# Designing a minibinder against a Clostridium phage tail protein

The target is a phage tail protein from Clostridium: MASDVITDKAKEKMVKARAGDITFPKITHMVFGDGAIEEDGKPIAPFSSDNSLKNELIKKAIDGHTYPSINICRYSCTLTKEDLVDKNINEIGLVDAEGDLICIKTFGNKYKDSDMEMIFEIDDEF

The starting minibinder is: HRRYRYRFEPPRPLSERVRRQVEERVEEILERYGIDDDDDVDVRVRVLDEDDADELDDVLILEVEDENGNVRRLAFKITIIRRFTRR

Predicted complex (target, then binder):
């Protein structure tokens, strides 16, 4: 059904930041795409080595973040009625301030049209 | 078996009869959007002031019948909130 990865680039940044060799970049955008699905409708699992969505449709700044618990940071992004009209979405990810893809999640097609505003939330759980 | 968690804004309650009609309409709308079995979805319903409905472009209008049998027009917006967890 759904599949997700933390990218190799994200892992590299985590270990280097913990060691003090870089500043850990903040999450700035959410990306949405429609390329992570096979002809039979099954989601395609992402690889940790991926540097991009299979077919990015839009990249939007996050609305912000909250902390629903001590180990979870919740990022939200709003797709307005004008965003992604008559598109399916089947892949999503977080992008940091350096432009690098941090995580990818793939799922079955979620239809978006001009009748509906949708908020997507990604809980970053440690 | 519950598919959605509804959150009405403002929190002042609609009457039970009116609320059920709104929820039924919302569920019809949501059928179009591909909800998976394991989706974590909240539905936010914002009921708007009837006096301002003509000035709003992006609203849904629903005719409802209140407890007195009066037909009223409600303007409202819905927002689908889809949540995913990264581990």
């Amino acid at each position: 059904m759904a599949s997700d990865v933390i990218t190799d680039k994200a892992k590299e940044k985590m270990v280097k930041a913990r060691a003090g060799d870089i500043t850990f970049p903040k999450i700035t955008h959410m990306v949405f795409g429609d390329g992570a699905i096979e002809e039979d409708g099954k989601p395609i699992a992402p690889f940790s080595s991926d540097n991009s969505l299979k077919n990015e449709l839009i990249k939007k700044a996050i609305d912000g973040h909250t902390y629903p618990s001590i180990n979870i940071c919740r990022y939200s992004c709003t797709l307005t009625k004008e965003d992604l009209v008559d598109k399916n979405i089947n892949e999503i990810g977080l992008v940091d301030a350096e432009g690098d893809l941090i995580c990818i999640k793939t799922f079955g097609n979620k239809y978006k049209d001009s009748d509906m505003e949708m908020i997507f939330e990604i809980d970053d759980e440690f | 078996h519950r598919r959605y968690r509804y959150r009405f804004e403002p929190p002042r309650p609609l009457s039970e009869r009116v609320r059920r009609q709104v929820e039924e309409r919302v569920e019809e709308i949501l059928e179009r959007y591909g909800i998976d079995d394991d989706d974590d979805v909240d539905v936010r319903v914002r009921v708007l002031d009837e006096d301002d409905a003509d000035e709003l472009d992006d609203v849904l209008i629903l005719e409802v019948e209140d407890e007195n049998g009066n037909v009223r027009r409600l303007a409202f917006k819905i927002t689908i909130i889809r949540r995913f967890t990264r581990r």

All structures and binding effects here are model predictions, and experiments might show something different.

## Round 1: Leu60 to Val

Leu60 to Val appears beneficial to predicted binding. Position 60 lies on the binder's third strand, and neither side chain makes a lasting contact with the target, so the interface does not explain the gain. Valine's branched side chain generally suits strands and may help the binder's own fold. Val60 is carried forward.

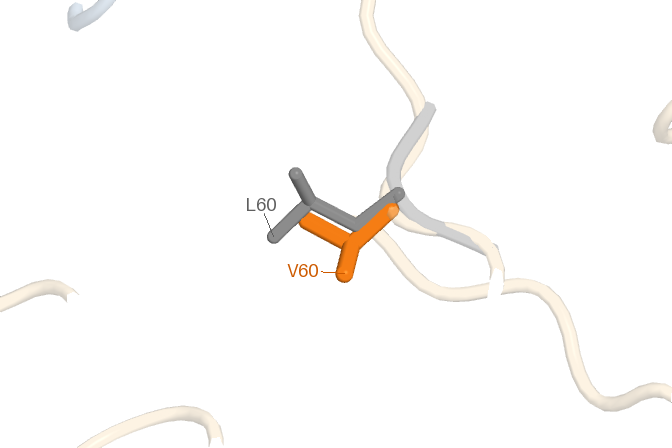
Leu60 to Val, with the old binder laid onto the new pose, the old side chain gray and the new one orange; target residues, blue in close-ups, are too distant to appear. Only one of the repeated predictions is pictured each time, with dashes for its possible hydrogen bonds; the text follows the consensus of the predictions, so the two can differ.

## Round 2: Tyr33 to Glu

With Tyr33 to Glu, predicted binding weakens. From a binder loop, tyrosine rests against the target's Tyr111, Asp113, Met116 and Met118 and hydrogen bonds to Asp113. The variant cannot be placed reliably, but a carboxylate is probably a poor neighbor for an aspartate and two methionines. Tyr33 stays.

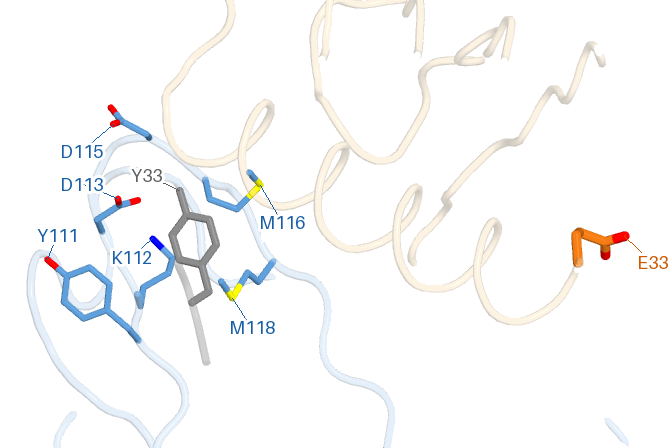
Tyr33 to Glu, laid onto the earlier design's pose, with target Tyr111, Asp113, Met116 and Met118.

## Round 3: Phe84 to Gln

The Phe84 to Gln variant's modelled affinity decreases. Phe84, on the binder's fourth strand, pairs its backbone with target Glu121 and Asp123 and sets its ring among Ile92, Lys105, Phe107 and Phe120. Glutamine yields no trustworthy pose, plausibly because a polar amide cannot replace the ring in this largely hydrophobic patch. Phe84 is retained.

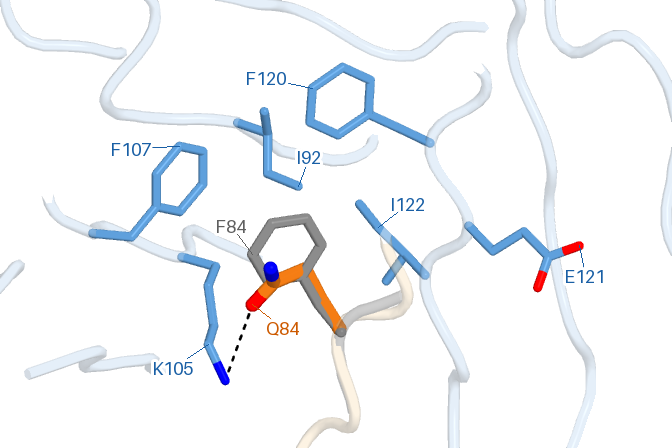
Phe84 to Gln, with target Ile92, Lys105, Phe107 and Phe120.

## Round 4: Phe84 to Glu

Once Phe84 becomes Glu, binding is expected to decrease relative to the running best. Glutamate keeps the backbone pairing, still touches target Phe107 and forms a salt bridge with Lys105, but loses Ile92 and Phe120. The new charge pair apparently fails to repay the lost hydrophobic packing, and the substitution is dropped.

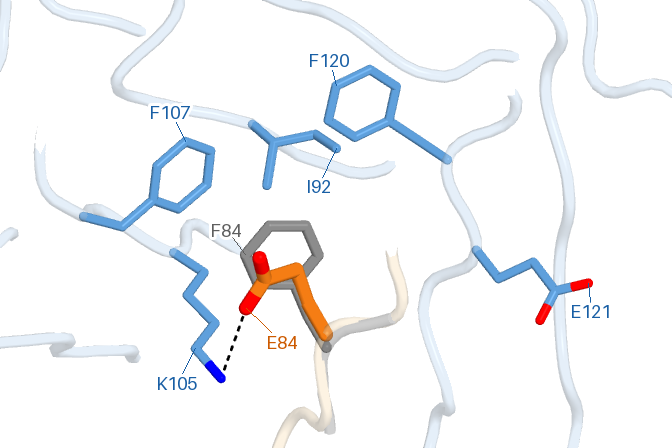
Phe84 to Glu, with target Ile92, Lys105, Phe107 and Phe120.

## Round 5: Asp39 to Tyr

The computed effect of Asp39 to Tyr is strongly unfavorable. This loop aspartate forms a salt bridge with target Lys110, and with tyrosine the binder's placement becomes uncertain. Losing the charge pair is a likely cause, although a bulky ring could also disturb the loop. Asp39 stays.

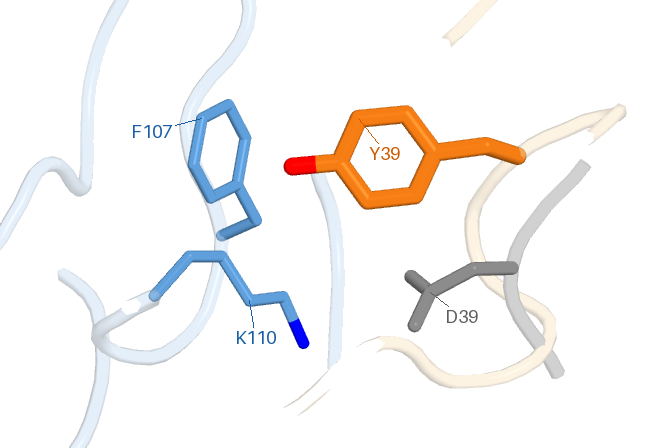
Asp39 to Tyr, with target Phe107 and Lys110.

## Round 6: Tyr33 to Leu

Tyr33 to Leu appears detrimental to predicted binding. Leucine still lies against target Tyr111 and adds a backbone hydrogen bond to it, but gives up Asp113, Met116 and Met118. A backbone bond gained between binder Ile80 and target Glu117 does not compensate. Hydrophobicity alone seems insufficient here, and tyrosine is kept.

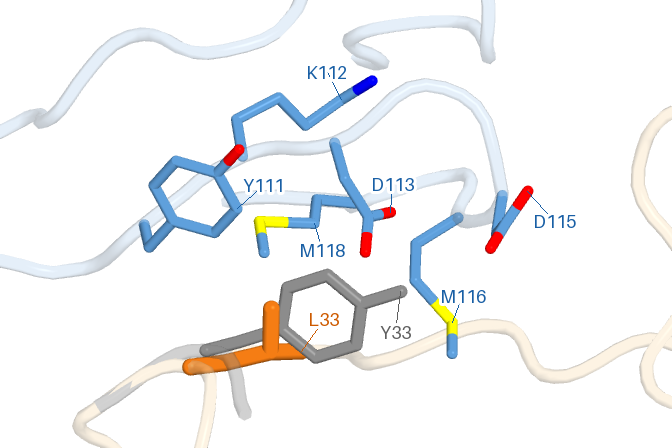
Tyr33 to Leu, with target Tyr111, Asp113, Met116 and Met118.

## Round 7: Tyr33 to His

With Tyr33 to His, modelled binding weakens, and no dependable pose emerges. Histidine is aromatic and can donate a hydrogen bond, but it is smaller and more polar than tyrosine. It may be unable to cover the target's methionines while also reaching Asp113. The running best is unchanged.

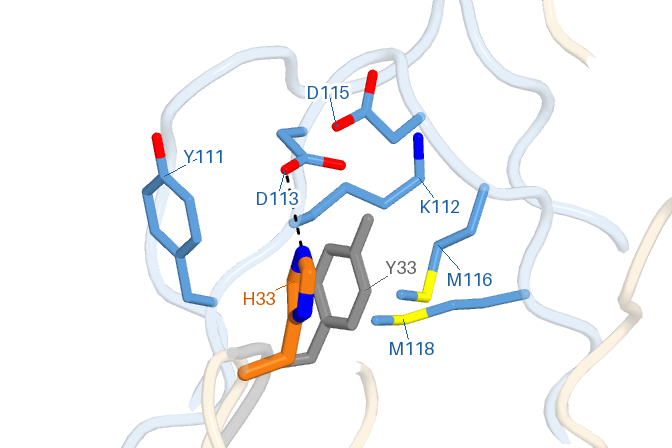
Tyr33 to His, with target Tyr111, Asp113, Met116 and Met118.

## Round 8: Arg32 to Gln

The Arg32 to Gln variant's predicted affinity is roughly maintained. In the running best, this arginine on the binder's first helix only grazes target Tyr111 and Asp113, and glutamine just brushes Tyr111. With such marginal contacts, there is presumably little to lose. Arg32 remains.

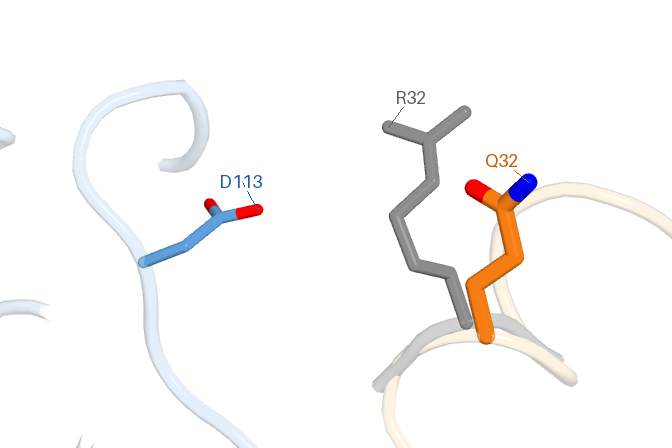
Arg32 to Gln, with target Asp113.

## Round 9: Ile80 to Tyr

Once Ile80 becomes Tyr, binding is expected to fall below the running best. Ile80, on the fourth strand, lies against target Met116 and Met118 and shares a backbone hydrogen bond with Ile119. The variant has no well-defined pose; the larger ring may crowd the methionines, which binder Tyr33 also touches. Ile80 stays.

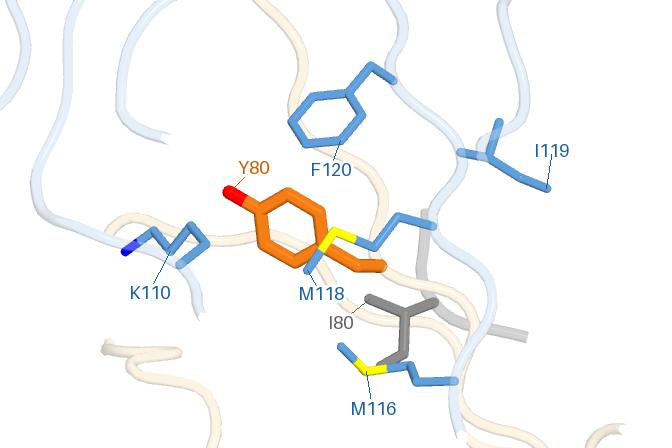
Ile80 to Tyr, with target Met116, Met118, Ile119 and Phe120.

## Round 10: Arg12 to Glu

The computed effect of Arg12 to Glu is strongly favorable. Neither residue at this loop position holds a contact with the target. Elsewhere, binder Arg32 settles against target Tyr111, and binder Ile80 gains a backbone hydrogen bond to target Glu117. The benefit looks indirect, perhaps reflecting a better charge balance in an arginine-rich stretch of the binder, but the contacts do not establish a cause. Glu12 joins Val60 in the running best.

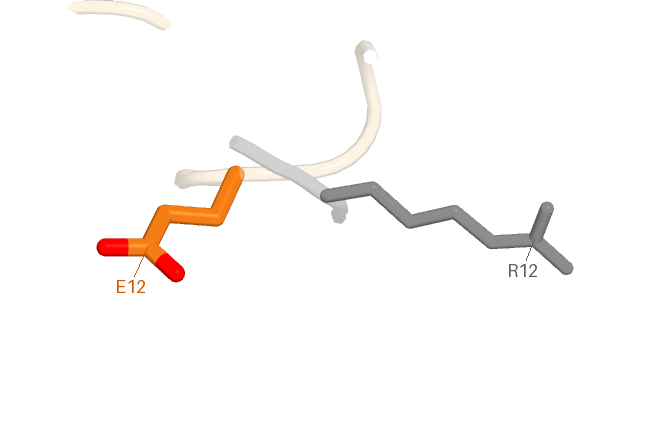
Arg12 to Glu, with no target residue near enough to be drawn.

## Round 11: Tyr33 to Leu

Tyr33 to Leu, now alongside Glu12, appears highly detrimental to predicted binding. Leucine again engages only target Tyr111. Binder Arg32 also loses target Tyr111 and its salt bridge to Asp115, while binder Asp36 loses its bridge to target Lys110. Despite a new hydrogen bond from binder Thr79 to target Glu117, the disturbance seems to spread around the loop. The substitution is dropped.

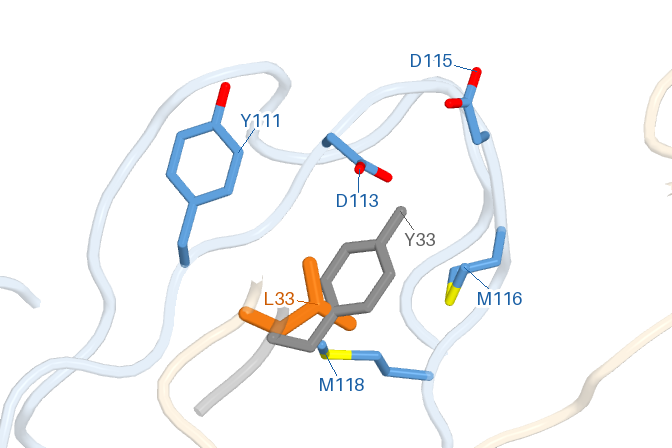
Tyr33 to Leu, with target Tyr111, Asp113, Asp115, Met116 and Met118.

## Round 12: Asp58 to Asn

With Asp58 to Asn, modelled binding weakens sharply. The loop aspartate rests against target Lys81, whereas asparagine only skims Lys81, Asp115, Met116 and Glu117. Binder Thr79 and Ile80 lose contacts with target Glu117, and binder Arg32 slips off target Tyr111. Since the two side chains are nearly the same shape, the negative charge probably matters near Lys81, even without a salt bridge. Asp58 stays.

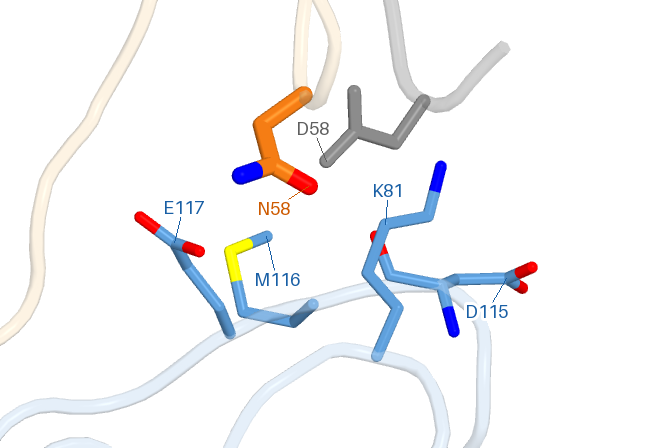
Asp58 to Asn, with target Lys81, Asp115, Met116 and Glu117.

## Round 13: Val59 to Pro

The Val59 to Pro variant's predicted affinity decreases greatly. Valine at this loop position makes no persistent target contact, and proline scarcely reaches target Lys81. Binder Gly34 gains a backbone hydrogen bond to target Lys110 while binder Arg32 loses target Tyr111, which hardly explains so large a drop. Proline may restrict the backbone and misposition neighboring Asp58. Valine is retained.

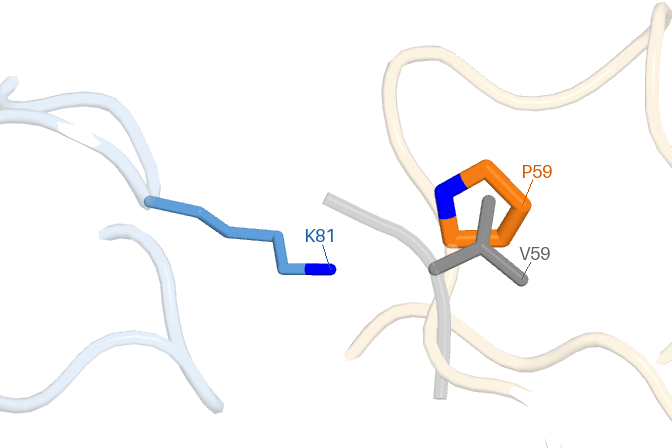
Val59 to Pro, with the old binder laid onto the new pose and target Lys81 shown.

## Round 14: Arg44 to Asn

Once Arg44 becomes Asn, binding is expected to stay about level with the running best. From the binder's second strand, arginine makes only glancing contact with target Glu117 and Ile119, and asparagine makes none that lasts. The position seems peripheral in this design, and Arg44 remains.

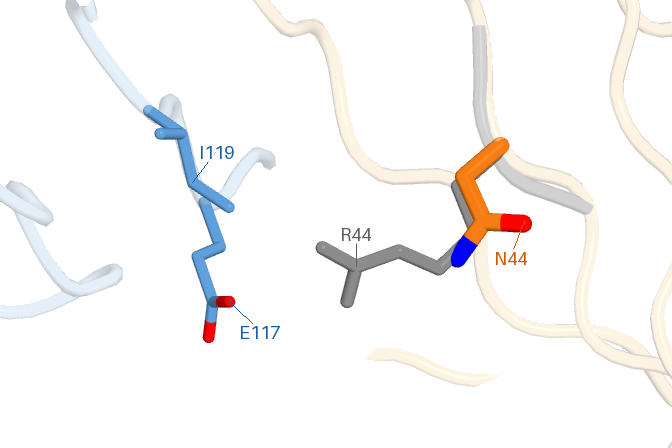
Arg44 to Asn, with target Glu117 and Ile119.

## Round 15: Gly34 to Ala

The computed effect of Gly34 to Ala is favorable. Glycine only brushes target Lys110, whereas alanine's backbone hydrogen bonds to it. Binder Thr79 also gains a hydrogen bond to target Glu117, although binder Arg32 loses its packing against target Tyr111. Alanine is less flexible than glycine and may steady the loop beside Tyr33. Ala34 is carried forward with Glu12 and Val60.

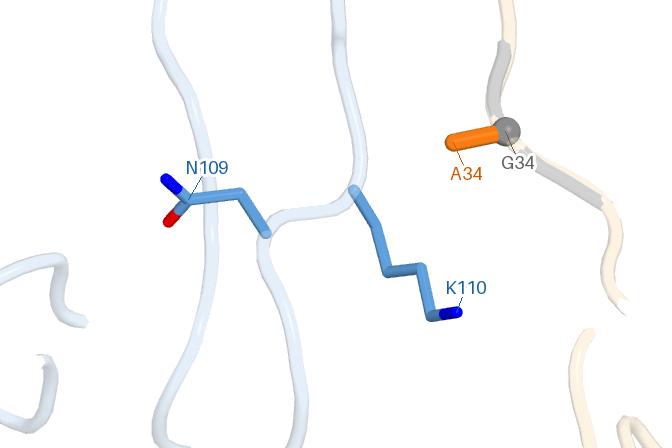
Gly34 to Ala, with target Asn109 and Lys110.

## Round 16: Arg82 to Gln

Arg82 to Gln appears detrimental to predicted binding. This fourth-strand arginine lies against target Phe120 and Lys110, despite sharing the lysine's charge. Glutamine keeps Phe120 and the backbone bonds to target Ile119 and Glu121, but loses Lys110. Binder Tyr33 then trades target Tyr111 and Asp113 for Lys110, while binder Ile29 and Val60 meet target Asp115. Arginine may help position the Tyr33 loop, outweighing any repulsion, and it is kept.

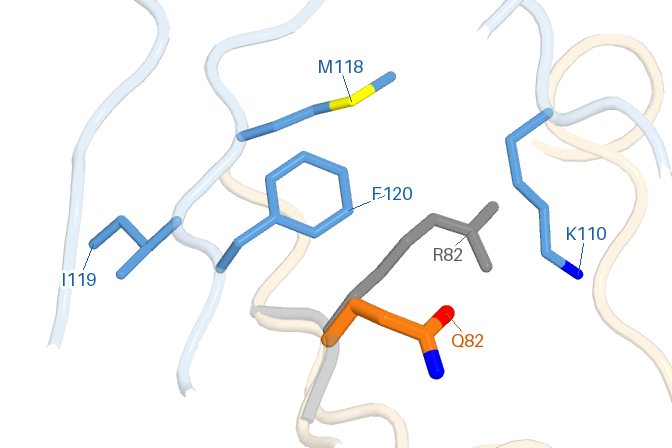
Arg82 to Gln, with target Lys110, Met118, Ile119 and Phe120.

## Round 17: Tyr33 to Leu

With Tyr33 to Leu, this time next to Ala34, modelled binding weakens markedly. Leucine touches only target Met116, giving up Tyr111, Met118 and the hydrogen bond to Asp113. Binder Arg44 also loses a salt bridge to target Glu117. Leucine falls short in each background, which suggests a need for tyrosine's reach and hydroxyl. Tyr33 stays.

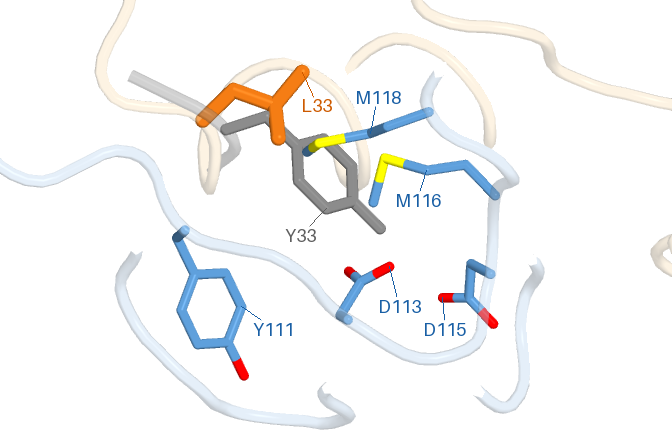
Tyr33 to Leu, with target Tyr111, Asp113, Met116 and Met118.

## Round 18: Phe84 to Arg

The Phe84 to Arg variant's predicted affinity decreases steeply. In the running best, the ring sits against target Lys105, Phe107 and Phe120; with arginine, the complex cannot be modelled with confidence. As with glutamine and glutamate, lost hydrophobic packing is the likely cost, perhaps compounded by positive charge near Lys105. Phe84 is retained.

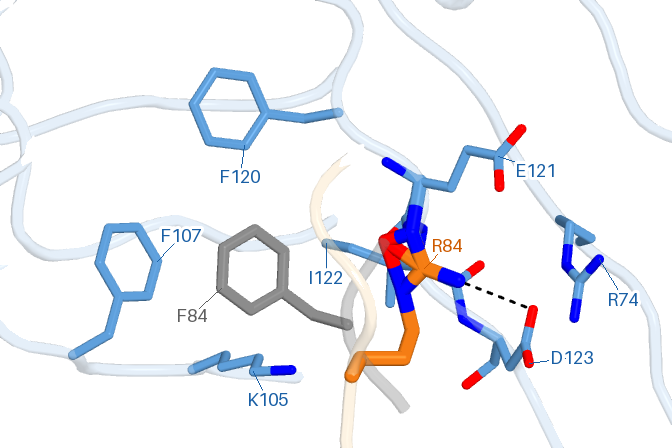
Phe84 to Arg, with target Arg74, Lys105, Phe107 and Phe120.

## Round 19: Asp38 to Glu

Once Asp38 becomes Glu, binding is expected to stay close to the running best. The loop aspartate has no stable partner on the target, and the longer glutamate just reaches target Met1. Binder Arg87 loses its salt bridge to target Glu125, apparently at little net cost. Asp38 remains.

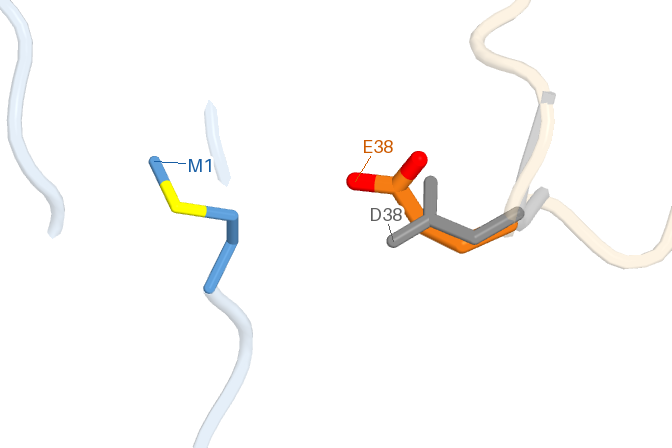
Asp38 to Glu, with target Met1.

## The final design

The best design overall carries Arg12 to Glu, Gly34 to Ala and Leu60 to Val. It is predicted to bind far better than the starting design, and its interface is modelled with confidence.

Its sequence is: HRRYRYRFEPPEPLSERVRRQVEERVEEILERYAIDDDDDVDVRVRVLDEDDADELDDVVILEVEDENGNVRRLAFKITIIRRFTRR

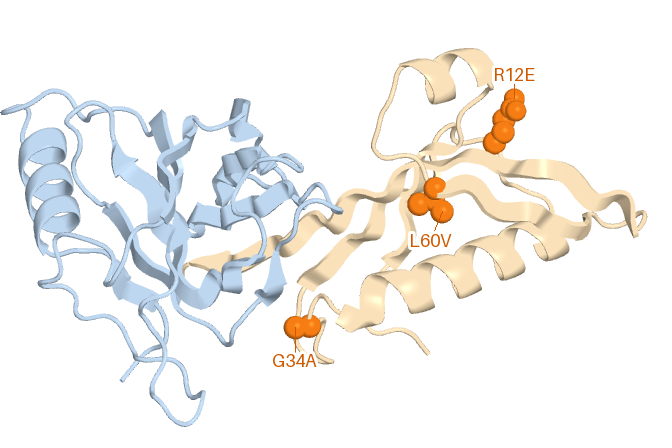
The whole final complex, with the target pale blue, the binder pale orange, and the binder's Glu12, Ala34 and Val60 side chains as orange spheres.

## What this target wants from a binder

The predictions favor a binder strand that pairs with the target's C-terminal segment, here through backbone hydrogen bonds from binder Ile80, Arg82, Phe84 and Arg86 to target Glu117, Ile119, Glu121, Asp123 and Glu125. Along that strand, they favor a compact hydrophobic side chain at 80 against target Met116 and Met118, arginine at 82 beside Lys110 and Phe120, and a nonpolar ring at 84 against Lys105, Phe107 and Phe120. Binder Arg83 and Arg86 add salt bridges to target Glu121 and Asp124, respectively, though no substitution tests them.

In the binder's loops, the predictions favor tyrosine at 33, covering both target methionines and hydrogen bonding to Asp113, with alanine preferred to glycine at 34. They also favor acidic residues at 39 and 58, facing target Lys110 and Lys81. Away from the interface, Glu12 and Val60 help for reasons the contacts leave open.

The changes to avoid, on these predictions, are polar or charged residues at 84, smaller replacements for Tyr33, a bulky ring at 80, proline at 59, and removal of the charges at 39 and 58. A charge pair should not be judged in isolation: adding a salt bridge at 84 and relieving a like-charge contact at 82 both sacrifice packing, and both lower predicted binding.